Scientist: The target is a discoidin domain-containing protein from the Bacillus cereus group, possibly just one domain of it. What is the site like?

Colleague: It is mostly loops, with a few strand residues, and mixes aromatic, amide and acidic side chains.

Scientist: The target sequence is: MKVSTNSEESSQVEDLASHAIDGNPDTLWHSKWSEQNQYPYSLTLEMDEMQTITQVAYLPRQDSEENGRILQYNIYTSVDGLTFEKVSSGTWENNSDKKTATFAPVSAKYVKLAVLNGVNGFASAAEVDILGY

The starting antibody Fv is: VH: DVQLQESGPSLVKPSQTLSLTCSVTGDSVSKRFWSWIRKFPGNRLEYMGFVSYRGIGVYNPSLKSRISITRDTSKNQYYLDLNSVTTEDTATYYCANMNLVYWGQGTLVTVSA VL: DIVLTQSPATLSVTPGNSVSLSCRASQSIGTSLHWYQQKSHESPRLLIKYASTLESGIPSRFSGSGSGTDFTLSINSVETEDFGMYFCQQSIQQPFTFGGGTKLEIK

This is the structural model for those sequences.
Amino acid sequence: MKVSTNSEESSQVEDLASHAIDGNPDTLWHSKWSEQNQYPYSLTLEMDEMQTITQVAYLPRQDSEENGRILQYNIYTSVDGLTFEKVSSGTWENNSDKKTATFAPVSAKYVKLAVLNGVNGFASAAEVDILGY
Amino acid sequence: DVQLQESGPSLVKPSQTLSLTCSVTGDSVSKRFWSWIRKFPGNRLEYMGFVSYRGIGVYNPSLKSRISITRDTSKNQYYLDLNSVTTEDTATYYCANMNLVYWGQGTLVTVSA
Amino acid sequence: DIVLTQSPATLSVTPGNSVSLSCRASQSIGTSLHWYQQKSHESPRLLIKYASTLESGIPSRFSGSGSGTDFTLSINSVETEDFGMYFCQQSIQQPFTFGGGTKLEIK
């Protein structure tokens, strides 16, 4: 699985988008904080092959910091990486508990987690997982 | 039980650099983002900027050419430097955490000939 | 920058009465709006976070509501300790900005 983003803090290797899919809750993706920036932010996950999916799971940062905890989101899917369709939208509570977005089964190769609001104007994720059949 | 306390001069002359220190107890300066805010006469609050957990300062564009926010993790302190001050920089200066929950007591800095 | 406009500028109230303070944003900020109290010679004190969540240790007579561009702080049965300045602040984007404040004073 591959990931890309429109915003990450790249001044050091510790906040890269790849940390959201590395299976390590102690690493994280963080949106760029070294410059002024604004929503939306996104992570786009490319699966190895087309899958039928039903859920995206989001694990917030597990350190003692709150910056970038996702509060408002959209989930998009795509078969070709070019045309994206929204399959879910919602809000999540401001805490470190694992969050989920569940939606009707869809066949996709790409999933985009779009962040419309987060703590202090940022976005961050310890893990983002795609679940399905 | 995070506590912050500002220190520095109360009087600065025009064209000089205003320099303030925030001393932090109950938390580590190296682990958080830390802010400076000021309140002008007439109760207008301005967010000045922050220093990141990597020691990089990020500033309000209105101040970016004059402001520096730095830290010393061995002293558990962070600092505000504001260059080329004028009487319009007279304000009460606060240090605070990024969430703006924990604030210092504030220090009035007057810029006067 | 996002401009927050507070009204009224001054609100005179007899203790025991209830009041509402308004904050209006120049663009949608979702629920990323926070309310602070500042009494004379004190630092700001967080009252309400994310439009409606009461901060720990704040009396239940304080409440907040709103989303998007229009927000309200309500104080039910104002007490003498409540007089002072009230500010709203947005956190949806940098730089953070504050409203111009509402002064709550005894009638």

Colleague: HC and LC mark the binder's heavy and light chains, each numbered sequentially; residues without either label are the target's. All structures and binding changes here are computed rather than measured. Each step is compared with the reference, the best design so far.

Scientist: Would the starting design bind better or worse after HC N99V + LC I29V + LC F96V?

Colleague: Worse, by prediction. HC Asn99 in CDR-H3 hydrogen-bonds to Asn120, whereas valine rests against Glu66. LC Phe96 in CDR-L3 also loses its packing on Asn120, and LC Ile29 its faint touch on Asn117. Loosening the hold on Asn120 may matter, but no single mutation can be blamed.

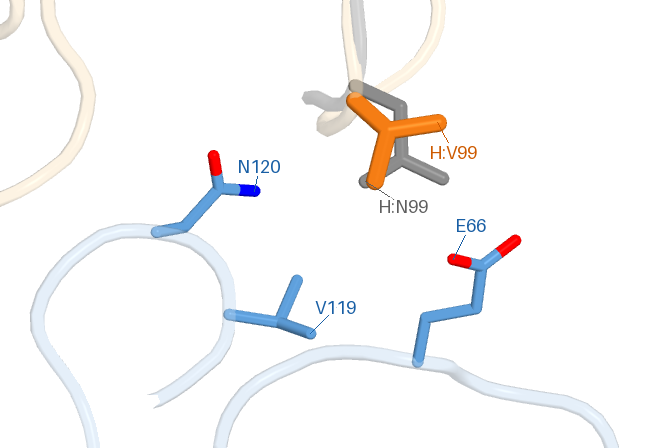
HC N99V near target Glu66, Val119 and Asn120, with the old side chain gray, the new one orange and target residues blue. Dashes in these pictures mark polar contacts in a single prediction; some don't hold up in repeat predictions, and the text doesn't count them.

Scientist: What verdict would you give HC Y59L?

Colleague: Neutral; predicted binding is flat. This CDR-H2 residue hydrogen-bonds to Gln36 through its backbone, which leucine does equally well.

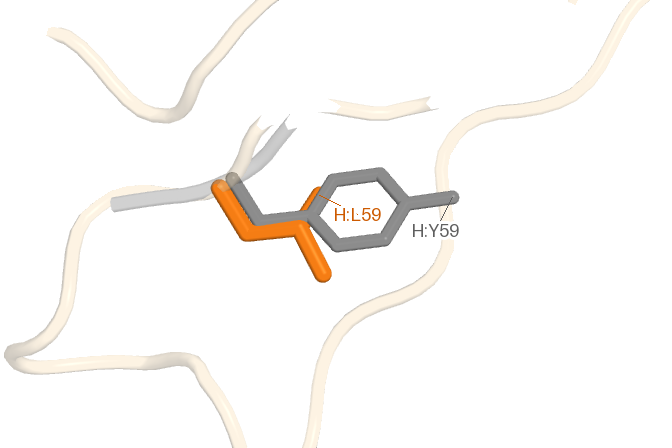
HC Y59L, with no target residue close enough to draw.

Scientist: How does HC V58E compare with the reference?

Colleague: It is predicted to fall far short. HC Val58 lies against Ser34, and with glutamate the complex cannot be placed reliably. A charge near the target's Glu35 may be unwelcome, though that is only an inference.

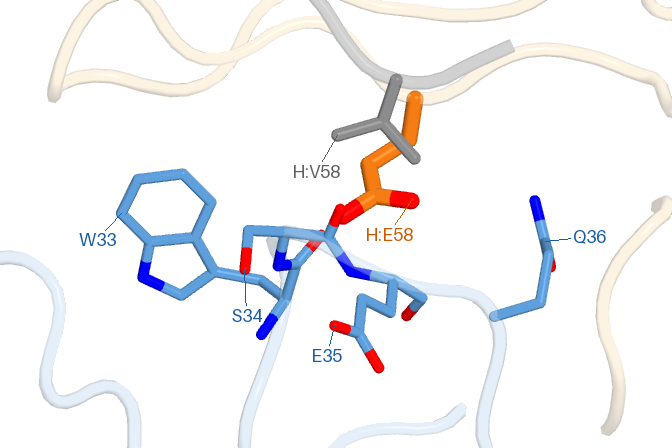
HC V58E laid onto the earlier design's pose, near target Trp33, Ser34, Glu35 and Gln36.

Scientist: True or false: LC S32P would favor binding.

Colleague: False; modelled binding is essentially unaffected. LC Ser32 in CDR-L1 hydrogen-bonds to Asn117, and proline packs against it instead, so that bond looks dispensable.

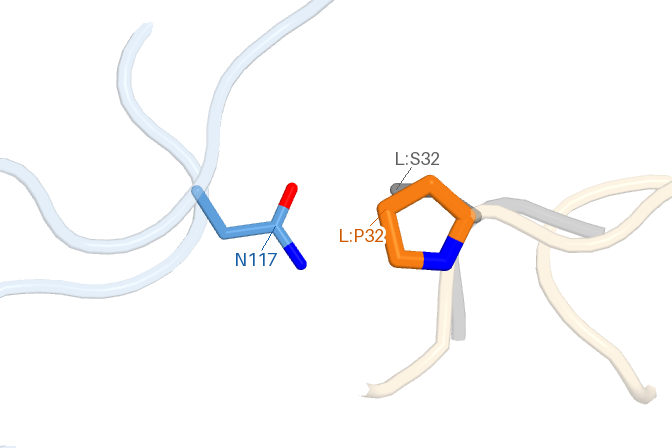
LC S32P beside target Asn117.

Scientist: Does LC T31S outperform the reference?

Colleague: No, they are expected to perform alike. Both side chains only graze Asn117, so the lost methyl group probably contributes little.

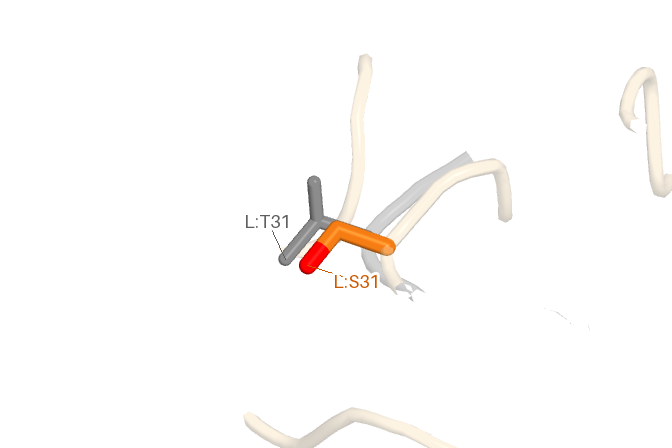
LC T31S, with no target residue within drawing range.

Scientist: Would binding be better or worse after LC I29N?

Colleague: Neither; the prediction is similar. Asparagine, like isoleucine, just brushes Asn117, so the added polarity changes little at the interface.

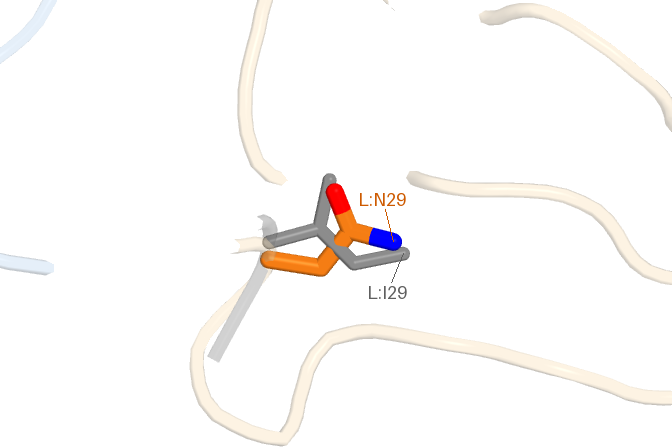
LC I29N, with no target residue near enough to show.

Scientist: What is your verdict on LC G30Y?

Colleague: Favorable; predicted binding goes up. Glycine has no lasting contact, while tyrosine reaches from CDR-L1 to Gln72, Leu116 and Asn117. Its broad ring plausibly covers strand surface that was going unused. This becomes the reference.

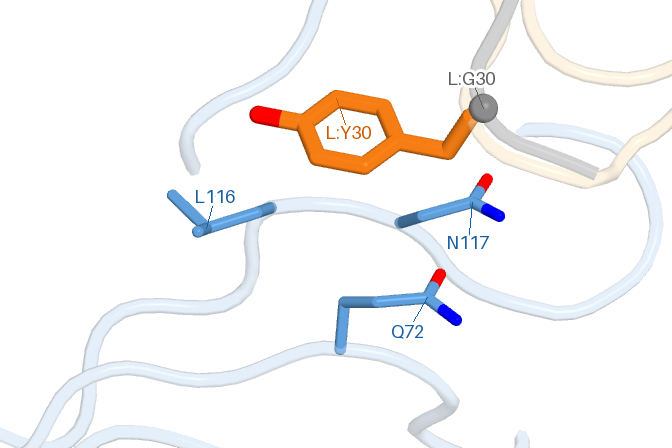
LC G30Y with target Gln72, Leu116 and Asn117.

Scientist: How does HC I56K + HC N99S + LC Y30V compare?

Colleague: It closely matches the reference in predicted affinity. HC Lys56 packs on the target's Trp33, which isoleucine only skims in this model. HC Ser99 keeps the Asn120 hydrogen bond and adds one to Glu66, while LC Val30 retains only Asn117. Gains may offset losses, but they cannot be separated. The reference stays.

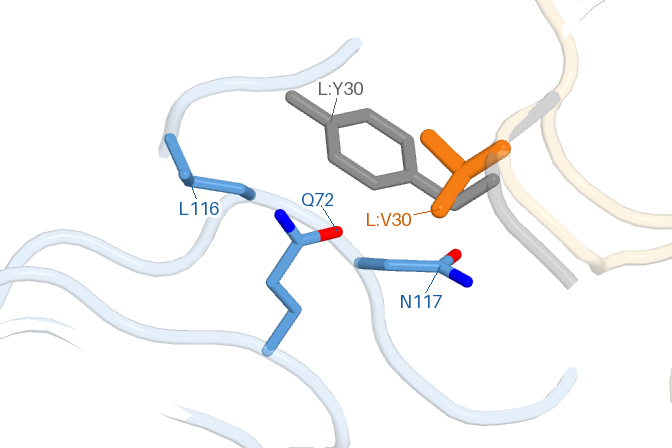
LC Y30V with target Gln72, Leu116 and Asn117.

Scientist: True or false: LC Y50K would favor binding.

Colleague: False; it is predicted to disfavor binding strongly. LC Tyr50 in CDR-L2 sits against Leu71, and the lysine variant has no trustworthy pose. A flexible, charged side chain is probably a poor substitute for a ring beside leucine.

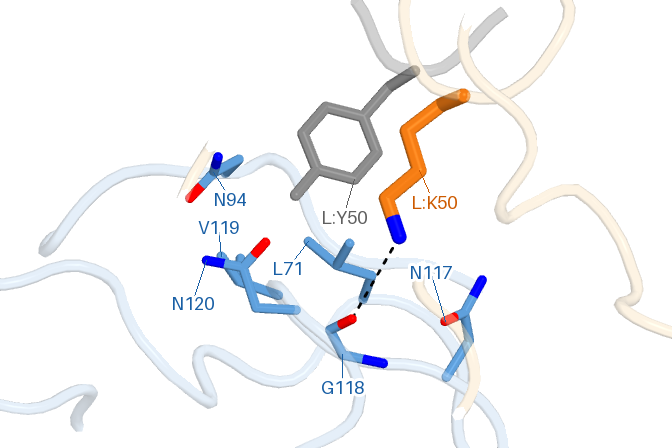
LC Y50K near target Leu71, Asn94, Asn117, Gly118, Val119 and Asn120.

Scientist: Does HC R54Y + HC M98L + LC I92Y outperform the reference?

Colleague: Yes, in the prediction. HC Tyr54 gives up arginine's salt bridge to Glu14 but still packs on the target's Gln12 and Trp33. HC Leu98 keeps Asn120 and loses Phe122. LC Tyr92 meets Tyr39 and Asn117, as isoleucine does. Elsewhere, hydrogen bonds form from HC Asn99 to Glu66 and from LC Gln93 to Gln38. The rings may fit these surfaces better, but the credit belongs to the set, which is carried forward whole.

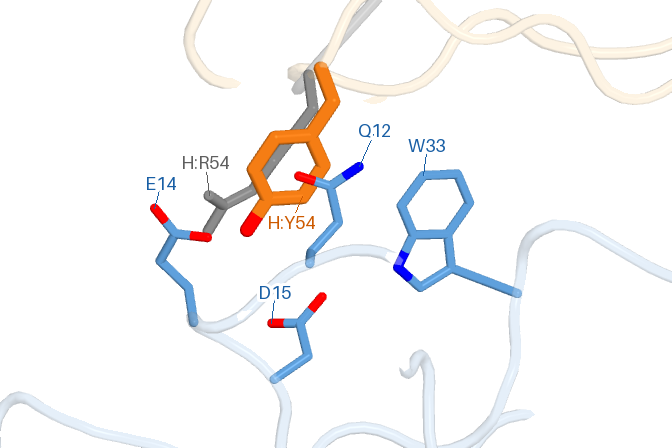
HC R54Y with target Gln12, Glu14, Asp15 and Trp33.

Scientist: Would binding be better or worse after HC N99S alone?

Colleague: Neither; it should be similar, by prediction. Serine preserves the hydrogen bonds to Glu66 and Asn120, suggesting that either small polar side chain serves.

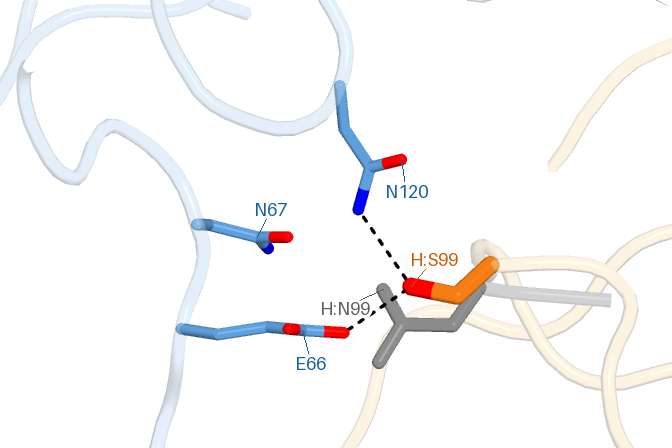
HC N99S near target Glu66, Asn67 and Asn120.

Scientist: What verdict would you give LC Y92D?

Colleague: Unfavorable; computed binding goes down. Aspartate still touches Tyr39 and replaces packing on Asn117 with a hydrogen bond, while HC Val58 loses the target's Trp33. That bond probably cannot repay losing a ring and partly burying a charge.

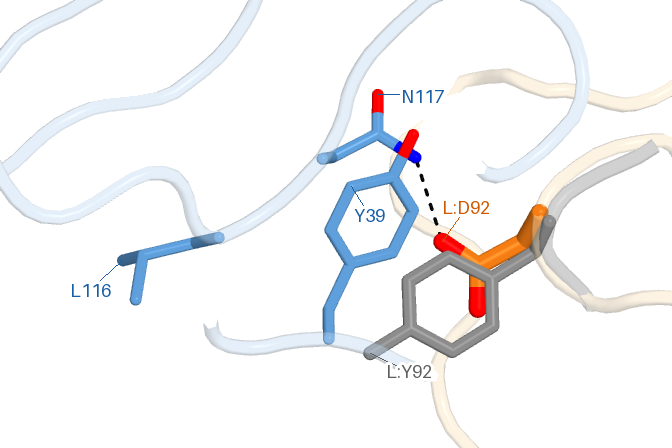
LC Y92D near target Tyr39, Leu116 and Asn117.

Scientist: How does LC S91F compare with the reference?

Colleague: It falls far short in predicted affinity. The backbone-to-backbone hydrogen bond from this CDR-L3 position to Gly121 survives, and phenylalanine adds packing on Asn120. Neighboring contacts rearrange, with LC Gln93 losing Gln38. The contacts don't explain so large a drop; crowding is one possibility.

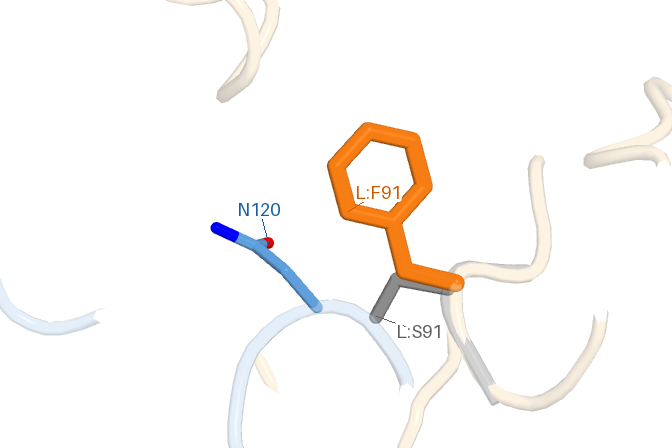
LC S91F beside target Asn120.

Scientist: True or false: HC V58P would favor binding.

Colleague: False; predicted binding is about unchanged. Valine lies on the target's Trp33 and Ser34, and proline shifts to Glu35 and Gln36. Given the glutamate result, compact and uncharged seems to suit this position.

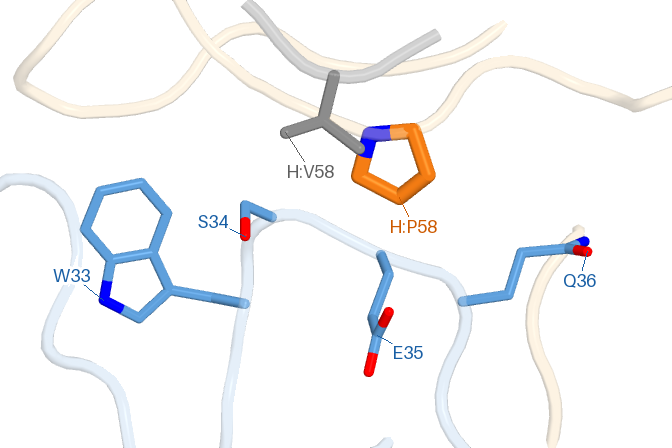
HC V58P with target Trp33, Ser34, Glu35 and Gln36.

Scientist: Does HC R32N + LC Y92N + LC F96N outperform the reference?

Colleague: No, it is predicted to underperform badly. HC Arg32 in CDR-H1 hydrogen-bonds to Ser64 and forms a salt bridge with Glu65, while asparagine scarcely reaches Glu65. LC Asn92 keeps Tyr39 and hydrogen-bonds to Asn117, and LC Asn96 loses Asn120. Removing two rings and a charge pair could explain it, though their shares are unknown.

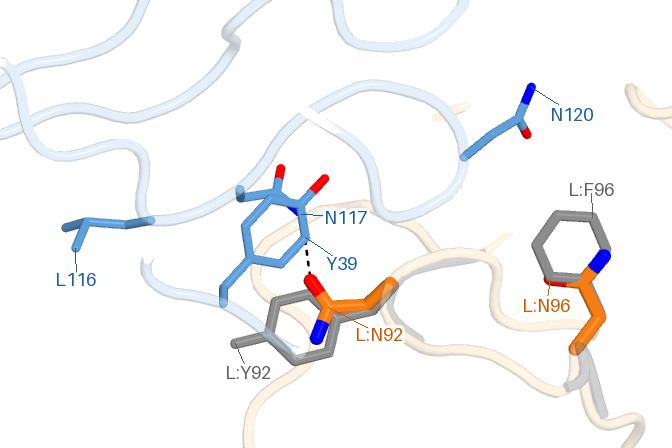
LC Y92N + LC F96N near target Tyr39, Leu116, Asn117 and Asn120.

Scientist: Would binding be better or worse after HC F33W?

Colleague: Better, the prediction says. HC Phe33 in CDR-H1 packs on the target's Trp33 and Phe122. Tryptophan keeps both and adds Glu65, through packing and a backbone hydrogen bond. HC Tyr53 gains Asp63 and Glu65, although HC Arg32 loses its salt bridge. The larger ring plausibly fills this aromatic patch more fully. This is the new reference.

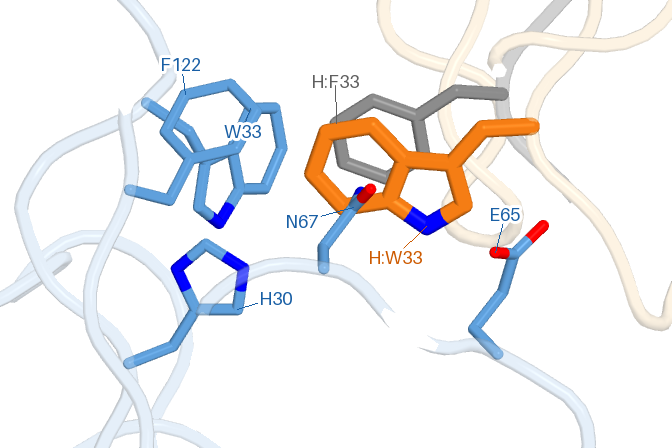
HC F33W among target His30, Trp33, Glu65, Asn67 and Phe122.

Scientist: What is your verdict on LC S32V?

Colleague: Very unfavorable; predicted binding drops sharply. Valine swaps the Asn117 hydrogen bond for packing, LC Tyr30 loses Asn117, and HC Trp33 loses its backbone bond to Glu65. Proline gives up the same serine bond harmlessly in the starting design, so valine's branched shape, perhaps crowding the newer tyrosines, is a likelier cause.

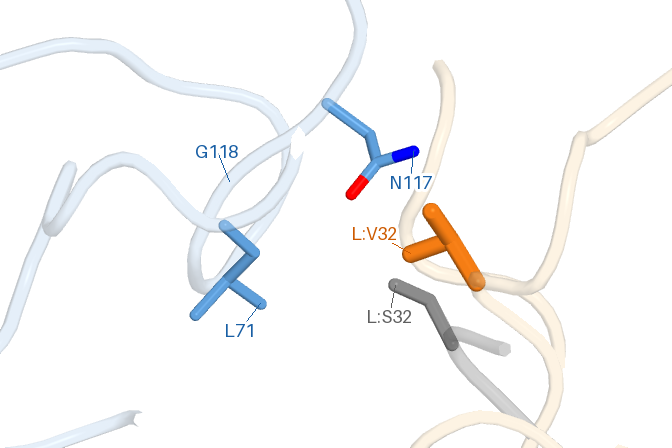
LC S32V near target Leu71, Asn117 and Gly118.

Scientist: Which design is best overall?

Colleague: The one carrying HC F33W + HC R54Y + HC M98L + LC G30Y + LC I92Y. It is predicted to bind far better than the start, with a confidently modelled interface.

Its sequence is: VH: DVQLQESGPSLVKPSQTLSLTCSVTGDSVSKRWWSWIRKFPGNRLEYMGFVSYYGIGVYNPSLKSRISITRDTSKNQYYLDLNSVTTEDTATYYCANLNLVYWGQGTLVTVSA VL: DIVLTQSPATLSVTPGNSVSLSCRASQSIYTSLHWYQQKSHESPRLLIKYASTLESGIPSRFSGSGSGTDFTLSINSVETEDFGMYFCQQSYQQPFTFGGGTKLEIK

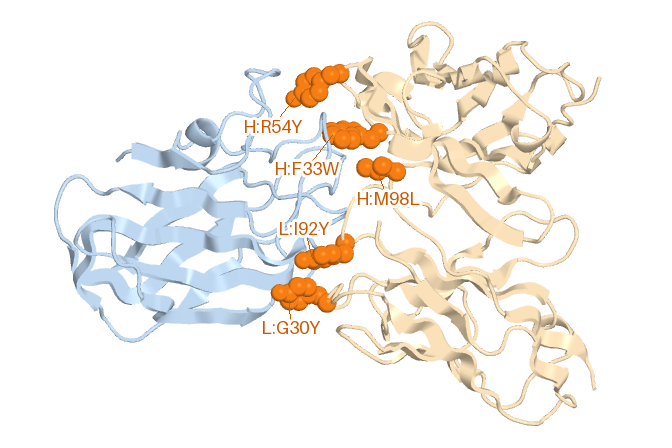
The whole final complex, with the target pale blue, the binder pale orange and side chains that differ from the start as orange spheres.

Scientist: So what does this target want from a binder?

Colleague: The predictions favor aromatic rings on its exposed surfaces: HC Trp33 against the target's Trp33, Glu65 and Phe122, LC Tyr30 over Gln72, Leu116 and Asn117, LC Tyr50 on Leu71, and LC Tyr92 against Tyr39. HC Tyr54 near the target's Trp33, and HC Leu98 and LC Phe96 on Asn120, also belong to the best design, though none is tested alone.

Elsewhere they favor small side chains: asparagine or serine at HC 99 to hydrogen-bond with Asn120, valine or proline at HC 58, and serine at LC 32 and LC 91. They disfavor glutamate at HC 58, lysine at LC 50, aspartate at LC 92, valine at LC 32 and phenylalanine at LC 91, where even an added contact comes with much weaker predicted binding.